The target is restriction endonuclease subunit S from the Terrabacteria group.

Target sequence: MNIDTRDWRGFKIEDLFSHFERGKANQTKLEEGSEVFYVGAKRDNNGVMLHCAYDENLISKGNCIVFISNGQGSVGYANYMNIDFIASTDLILGYADWLNEPIGLFLSTIFSLERPKYSFGRKWGRYLKTTVVDLPIQRDSYGQPVIDASNRFSPKGYIPDWKYMEELIGSIWSDLYMRLIVGHIAQRIQ

Starting binder: MTERERRRRERERRYEERMRRAEEIMRRAREEGMSDAAYRALAFLLLTIVDYLQLLDLEEDRRRR

Modelled complex:
């Protein structure tokens, strides 16, 4: 796999998303159950801490990027959540019409790698809307940036290359998803 | 209870296989001369995807009930 970032361009995270929401819960608000995940300020296991009962007042919509904005050791990490869940108040959730599973996995990786690591007196949530990340951009057949006259994502009119993100994740996903029983045959085909 | 335990063991086996595949990808990348910065980014991406696949397996087992 060969990833070359020299032709990537900067995007402010705020400009990528339609809106952000903060999580609504802490563990004291949860009812026992097994209907939905409770997600918290936790790096591993996609942030899942436990199962609990559905609660229409606490539920957050899936298909979002989950930023850990408060907590020790995990601030700045991002995950993608595909399904509805209950989110800790330590989380900020980003929503956008371009967002899907592969793009979410790509971007959550980039956001986690670009997280500010040395901000002792500041929380990631305050910087979330000002952080700039480099992303692949759409280019024409001559290698020139495709320009969006409405500047939806960038003041320079750049557009993230959503298809590049989907294709990169798709290739890795296929390699990792295969079951052990068919893994030998699948390896020969790939 | 036995069925729940069997499903949990299968999820653990799938996780272990995905981690082995990720480690093989990382070994090949290092052998091909991948830079330290790119290597760390690839490791992070692989772990992100493996953890996400584990979440999908857990949710699938829940829905089959």
């Amino acid at each position: 796999m060969n990833i070359d970032t020299r032709d990537w361009r900067g995007f402010k995270i705020e400009d990528l998303f339609s809106h952000f929401e903060r999580g609504k819960a802490n563990q004291t608000k949860l009812e026992e159950g097994s209907e939905v995940f409770y997600v918290g300020a936790k790096r591993d296991n996609n942030g899942v801490m436990l199962h609990c009962a559905y609660d229409e007042n606490l539920i957050s919509k899936g298909n979002c990027i989950v930023f850990i904005s408060n907590g020790q050791g995990s601030v700045g990490y991002a995950n993608y959540m595909n399904i509805d869940f209950i989110a800790s108040t330590d989380l900020i959730l980003g929503y956008a019409d371009w967002l899907n599973e592969p793009i979410g996995l790509f971007l959550s990786t980039i956001f986690s790698l670009e997280r500010p690591k040395y901000s002792f007196g500041r929380k990631w949530g305050r910087y979330l809307k000002t952080t700039v990340v480099d992303l692949p951009i759409q280019r024409d057949s001559y290698g020139q940036p495709v320009i969006d006259a409405s500047n939806r994502f960038s003041p320079k009119g750049y557009i993230p290359d959503w298809k590049y993100m989907e294709e990169l994740i798709g290739s890795i996903w296929s390699d990792l998803y295969m079951r052990l029983i068919v893994g030998h045959i699948a390896q020969r085909i790939q | 209870m036995t069925e729940r335990e069997r499903r949990r063991r299968e999820r653990e086996r799938r996780y272990e296989e995905r981690m082995r595949r990720a480690e093989e990808i990382m070994r090949r990348a290092r052998e091909e001369g991948m830079s330290d910065a790119a290597y760390r980014a690839l490791a992070f991406l692989l772990l992100t995807i493996v953890d996400y696949l584990q979440l999908l397996d857990l949710e699938e087992d829940r829905r089959r009930r």

Every complex described here is a computed model, and every outcome is a prediction, not a measurement.

## Variant 1: Y52W

What does Y52W, in the binder's second helix, do to the starting template?

Prediction: Computed binding goes down sharply. Binder Y52 lies against target Y80, N82, E101, L105 and W173, and hydrogen bonds to E101. With tryptophan, the binder cannot be placed reliably. The larger ring probably fits poorly and cannot reproduce the tyrosine's hydrogen bond.

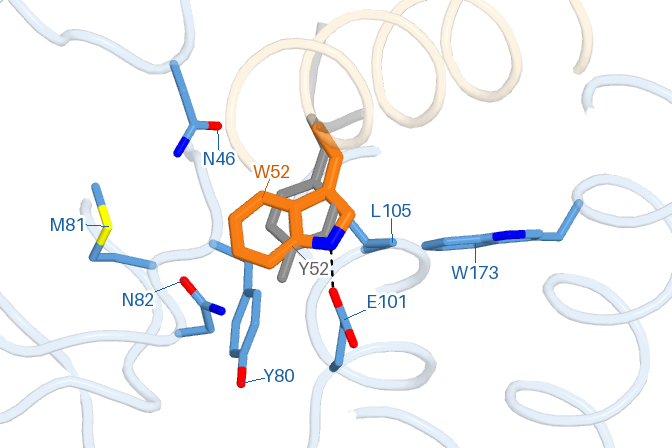
Y52W near target Y80, E101 and W173, with the old side chain gray, the new one orange and target residues blue. Dashes in these pictures mark polar contacts in a single prediction; only those that persist from model to model count as bonds in the text.

## Variant 2: Y52L

How does Y52L fare at the same position?

Prediction: The variant is a far poorer predicted binder, with no dependable binding arrangement. Leucine is hydrophobic, but lacks the ring that meets target Y80 and W173 and the hydroxyl that can reach target E101. Hydrophobic character alone seems insufficient.

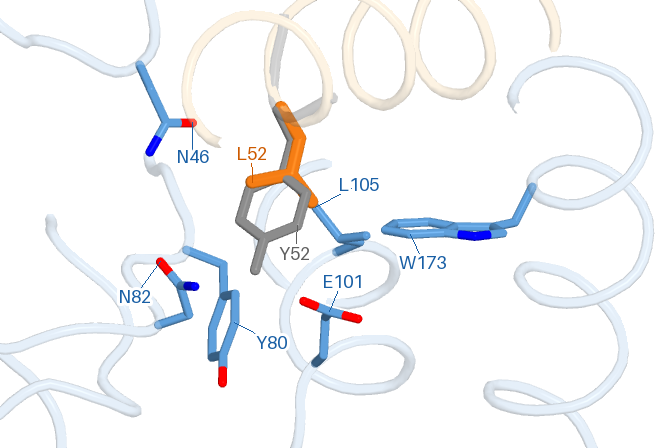
Y52L laid onto the template's pose, with target Y80, E101 and W173.

## Variant 3: D51Y

What follows from D51Y, one residue earlier in the helix?

Prediction: Predicted affinity falls steeply. Binder D51 only grazes target D44, N45 and N46, yet tyrosine leaves the binder's placement uncertain. Those light contacts do not explain the loss, though a bulky ring may be hard to accommodate here.

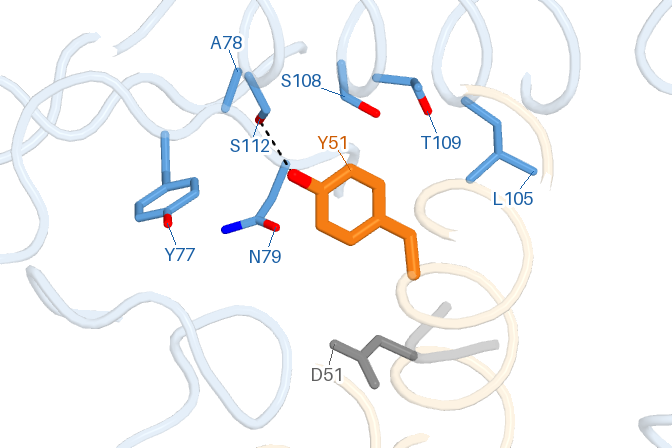
D51Y with target Y77, N79, S108 and T109.

## Variant 4: I49A

What happens when I49A shortens a side chain on the second helix?

Prediction: The replacement is predicted to destabilize the complex. Binder I49 rests on I172 and L176 of a target helix, whereas alanine just brushes L176. The methyl group probably leaves hydrophobic space unfilled.

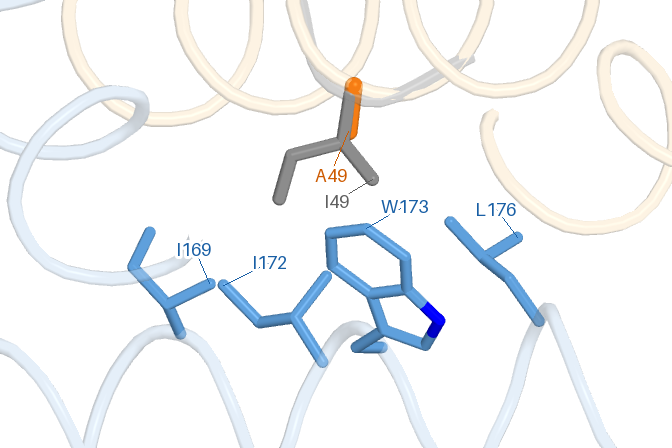
I49A beside target I169, I172, W173 and L176.

## Variant 5: L56H

How does L56H, farther along the second helix, compare with the template?

Prediction: The predicted effect is negative. Binder L56 lies against target W173, while histidine instead hydrogen bonds to target N82. Binder I25, I49 and Y52 also gain interactions with target L176, W173 and N82, respectively. These apparently do not make up for losing leucine's nonpolar contact with the tryptophan ring.

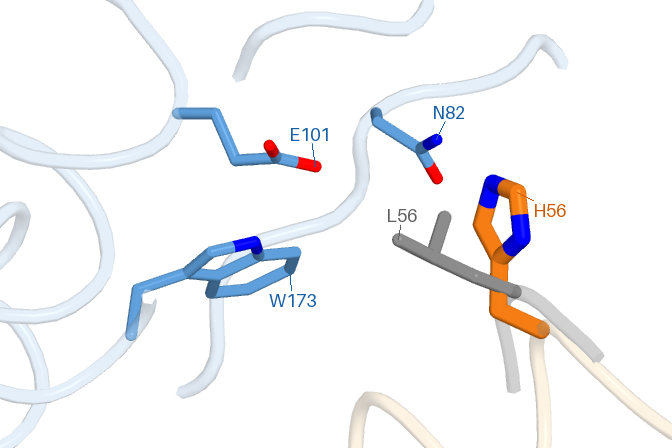
L56H with target N82, E101 and W173.

## Variant 6: R18K

What does R18K, which keeps a positive charge on the first helix, do?

Prediction: Computed binding goes down. Binder R18 makes glancing contact with target L176, and lysine has no lasting partner. Binder L42 leaves target M1, while binder I25, E59 and R62 gain contact with target D175, F37 and H51, respectively. These mixed shifts offer no clear explanation.

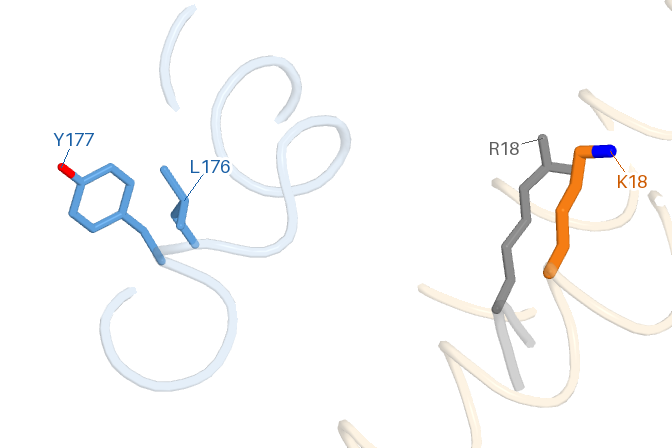
R18K with target L176 and Y177.

## Variant 7: L46K

What happens when L46K adds a charge to the second helix?

Prediction: The predicted effect is strongly negative. Binder L46 sits at the edge of target I172 and L176, and with lysine no convincing complex emerges. Although leucine's contact is light, bringing a charge toward this hydrophobic surface is probably costly.

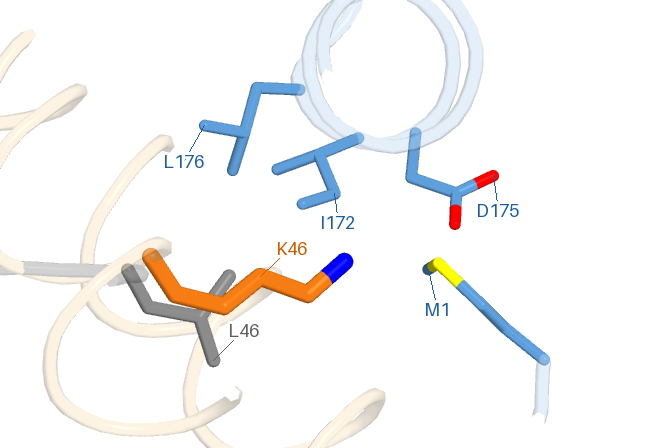
L46K near target I172, D175 and L176.

## Variant 8: I25Y

How does I25Y, on the first helix, affect the complex?

Prediction: Predicted affinity is essentially unchanged. Binder I25 skims target D175 and L176, whereas tyrosine settles against I172 and D175 and hydrogen bonds to the latter. The added contact brings no clear benefit, so the template keeps I25.

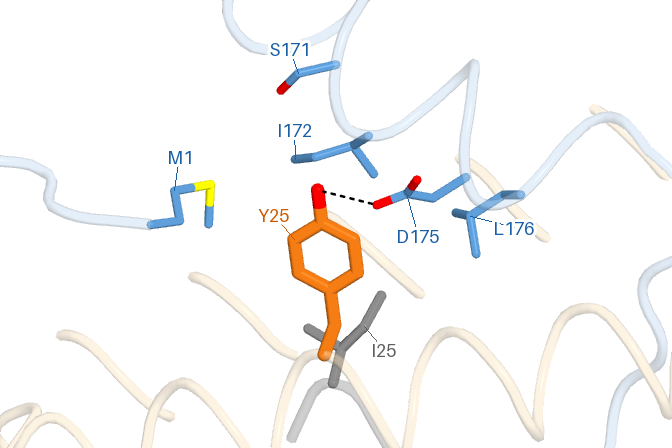
I25Y beside target I172, D175 and L176.

## Variant 9: Y52Q

What results when Y52Q exchanges the aromatic side chain for an amide?

Prediction: The replacement is predicted to destabilize the complex severely, leaving no trustworthy pose. Glutamine can form hydrogen bonds, but probably cannot match the tyrosine's reach to target E101 or its broad contact with target Y80, L105 and W173.

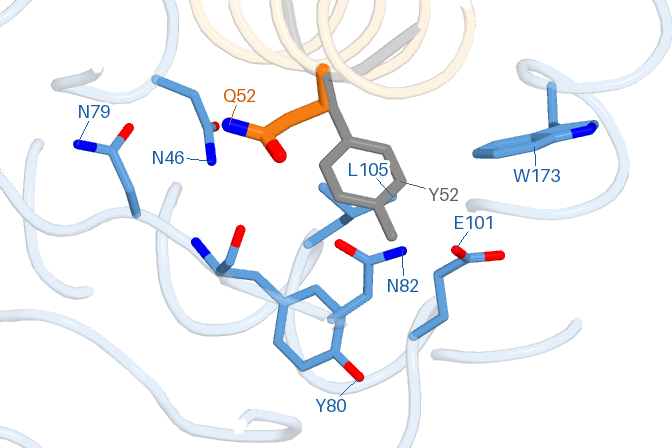
Y52Q laid onto the template's pose, with target Y80, E101 and L105.

## Variant 10: I25Q

What does I25Q do by placing an amide on the first helix?

Prediction: Computed binding stays about level. Glutamine trades isoleucine's faint contacts for a hydrogen bond to target D175. As with tyrosine, that bond may only repay the cost of displacing water. The starting design remains the template.

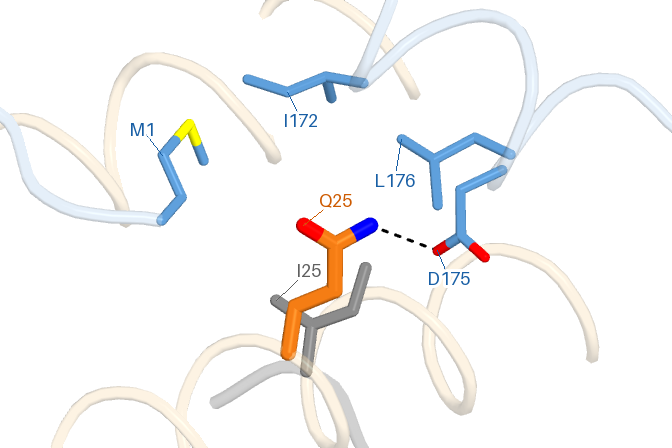
I25Q near target I172, D175 and L176.

## Variant 11: L56S

How does the small, polar replacement L56S fare?

Prediction: The variant is a poorer predicted binder. Serine gives up target W173 and finds no stable partner, and binder L42 loses target M1. Binder R21 gains contact with target L176, and binder Y52 and Q54 gain hydrogen bonds to target N82 and N45, respectively. Together with L56H, this suggests that leucine's contact with W173 matters.

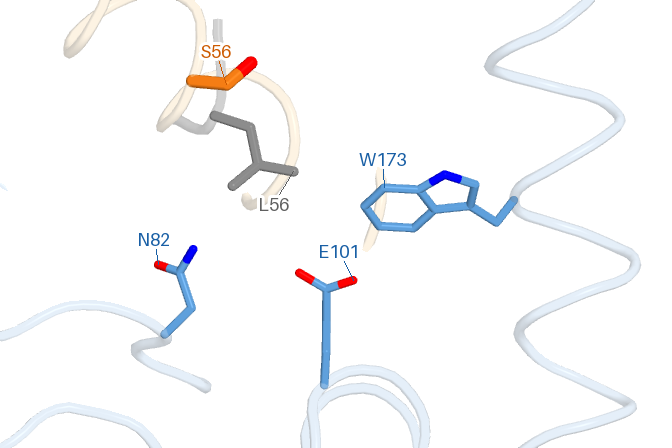
L56S with target N82, E101 and W173.

## Variant 12: L55F

What happens when L55F adds an aromatic ring to the second helix?

Prediction: Predicted affinity rises sharply. Binder L55 contacts target F37, N46 and M81; phenylalanine keeps these and also reaches V48 and I83. Binder E59 and R62 now meet target F37, although binder L42 loses target M1. The ring probably fills this largely hydrophobic patch more completely. This variant becomes the template.

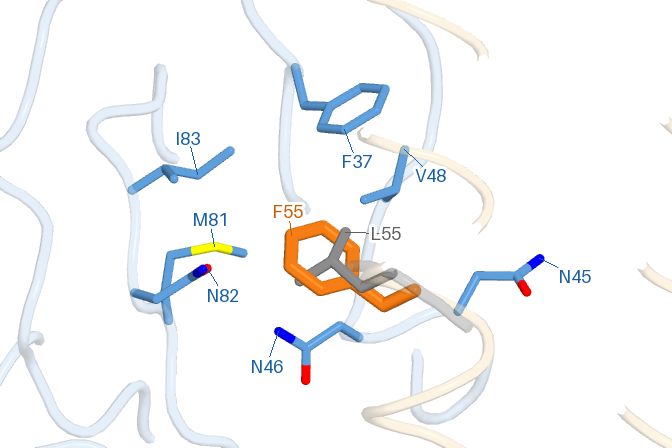
L55F among target F37, N46, V48, M81 and I83.

## Variant 13: Y52D

With binder F55 in place, what does Y52D do?

Prediction: Computed binding goes down steeply, and the binder has no reliable position. In the template, binder Y52 hydrogen bonds to target N82 and E101. Aspartate removes the ring and its hydroxyl, and its negative charge may also repel E101.

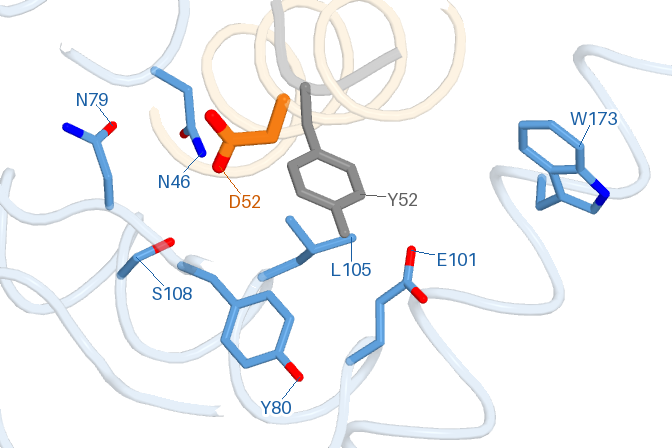
Y52D with target Y80, E101, L105 and W173.

## Variant 14: Y52L

How does Y52L behave in the template carrying F55?

Prediction: Predicted affinity again falls greatly, with no well-defined complex. Leucine's side chain cannot hydrogen bond to target N82 or E101. The wider contact made by binder F55 apparently cannot compensate for losing the tyrosine.

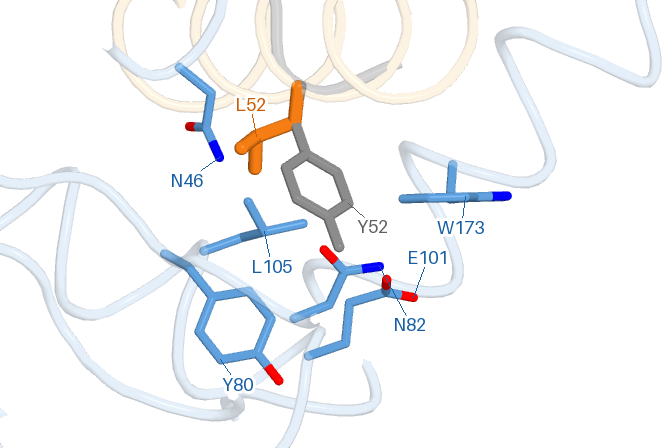
Y52L laid onto the F55 template's pose, with target N82, E101 and W173.

## Variant 15: E59V

What follows when E59V removes a charge late in the second helix?

Prediction: The predicted effect is roughly neutral. Valine touches target F37 and I83 just as glutamate does, while binder L53 loses contact with target Y177. Position 59 seems to make its contact through side-chain carbons, with little need for charge. The template keeps E59.

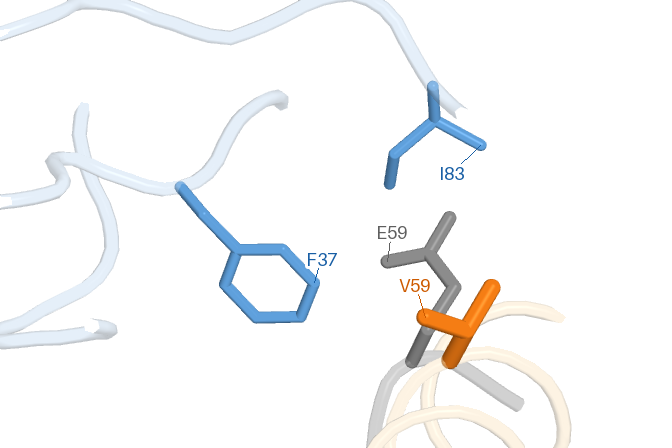
E59V beside target F37 and I83.

## Variant 16: A41L

What does A41L do by enlarging a side chain early in the second helix?

Prediction: The variant is a better predicted binder. Binder A41 hardly reaches target L113, whereas leucine lies against target W8. Binder A38 and L42 gain target I3, and L42 regains target M1. In exchange, binder F44 loses target Y77 and S112, and binder L45 loses target I169. The new hydrophobic contacts near the target's N-terminus appear to outweigh these losses, and A41L is kept.

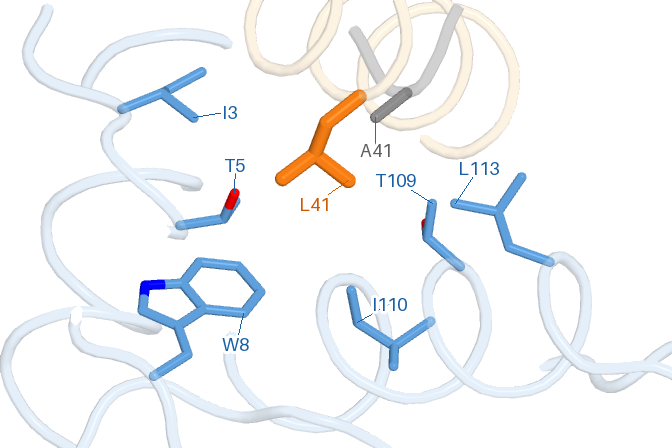
A41L with target I3, W8 and L113.

## What the predictions favor

The best design carries L55F and A41L. It is a far better predicted binder than the starting design, and its interface is modelled with confidence.

Final binder: MTERERRRRERERRYEERMRRAEEIMRRAREEGMSDAAYRLLAFLLLTIVDYLQFLDLEEDRRRR

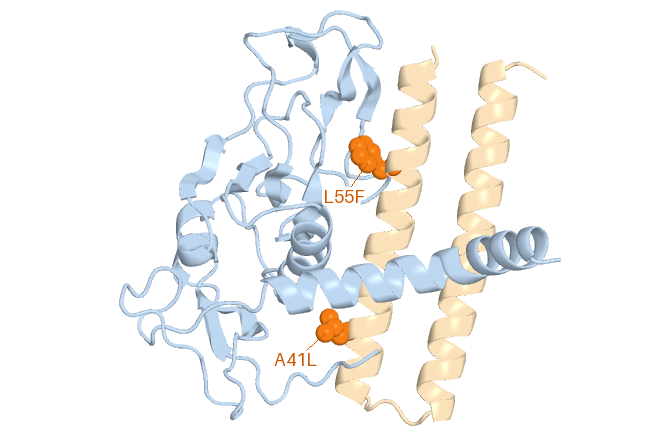
The final complex, with the target pale blue, the binder pale orange and the replaced side chains L41 and F55 as orange spheres.

The predictions favor a mostly hydrophobic face on the binder's second helix, built around Y52. This tyrosine combines ring contact against target Y80, L105 and W173 with hydrogen bonds to target N82 and E101. Tryptophan, leucine, glutamine and aspartate there all lower computed binding sharply.

Around it, the models prefer an aromatic ring at binder position 55 for target F37, V48, M81 and I83, and leucine at 41 for target W8. They also favor keeping binder L46 and I49 against target I172 and L176, and binder L56 against target W173. Binder positions 25 and 59 tolerate the replacements tried, and a hydrogen bond to target D175 adds no clear predicted affinity.

The predictions argue against a positive charge at binder position 46, a small side chain at 49 and polar ones at 56. They also disfavor D51Y and R18K, so a residue with little target contact is not necessarily free to change.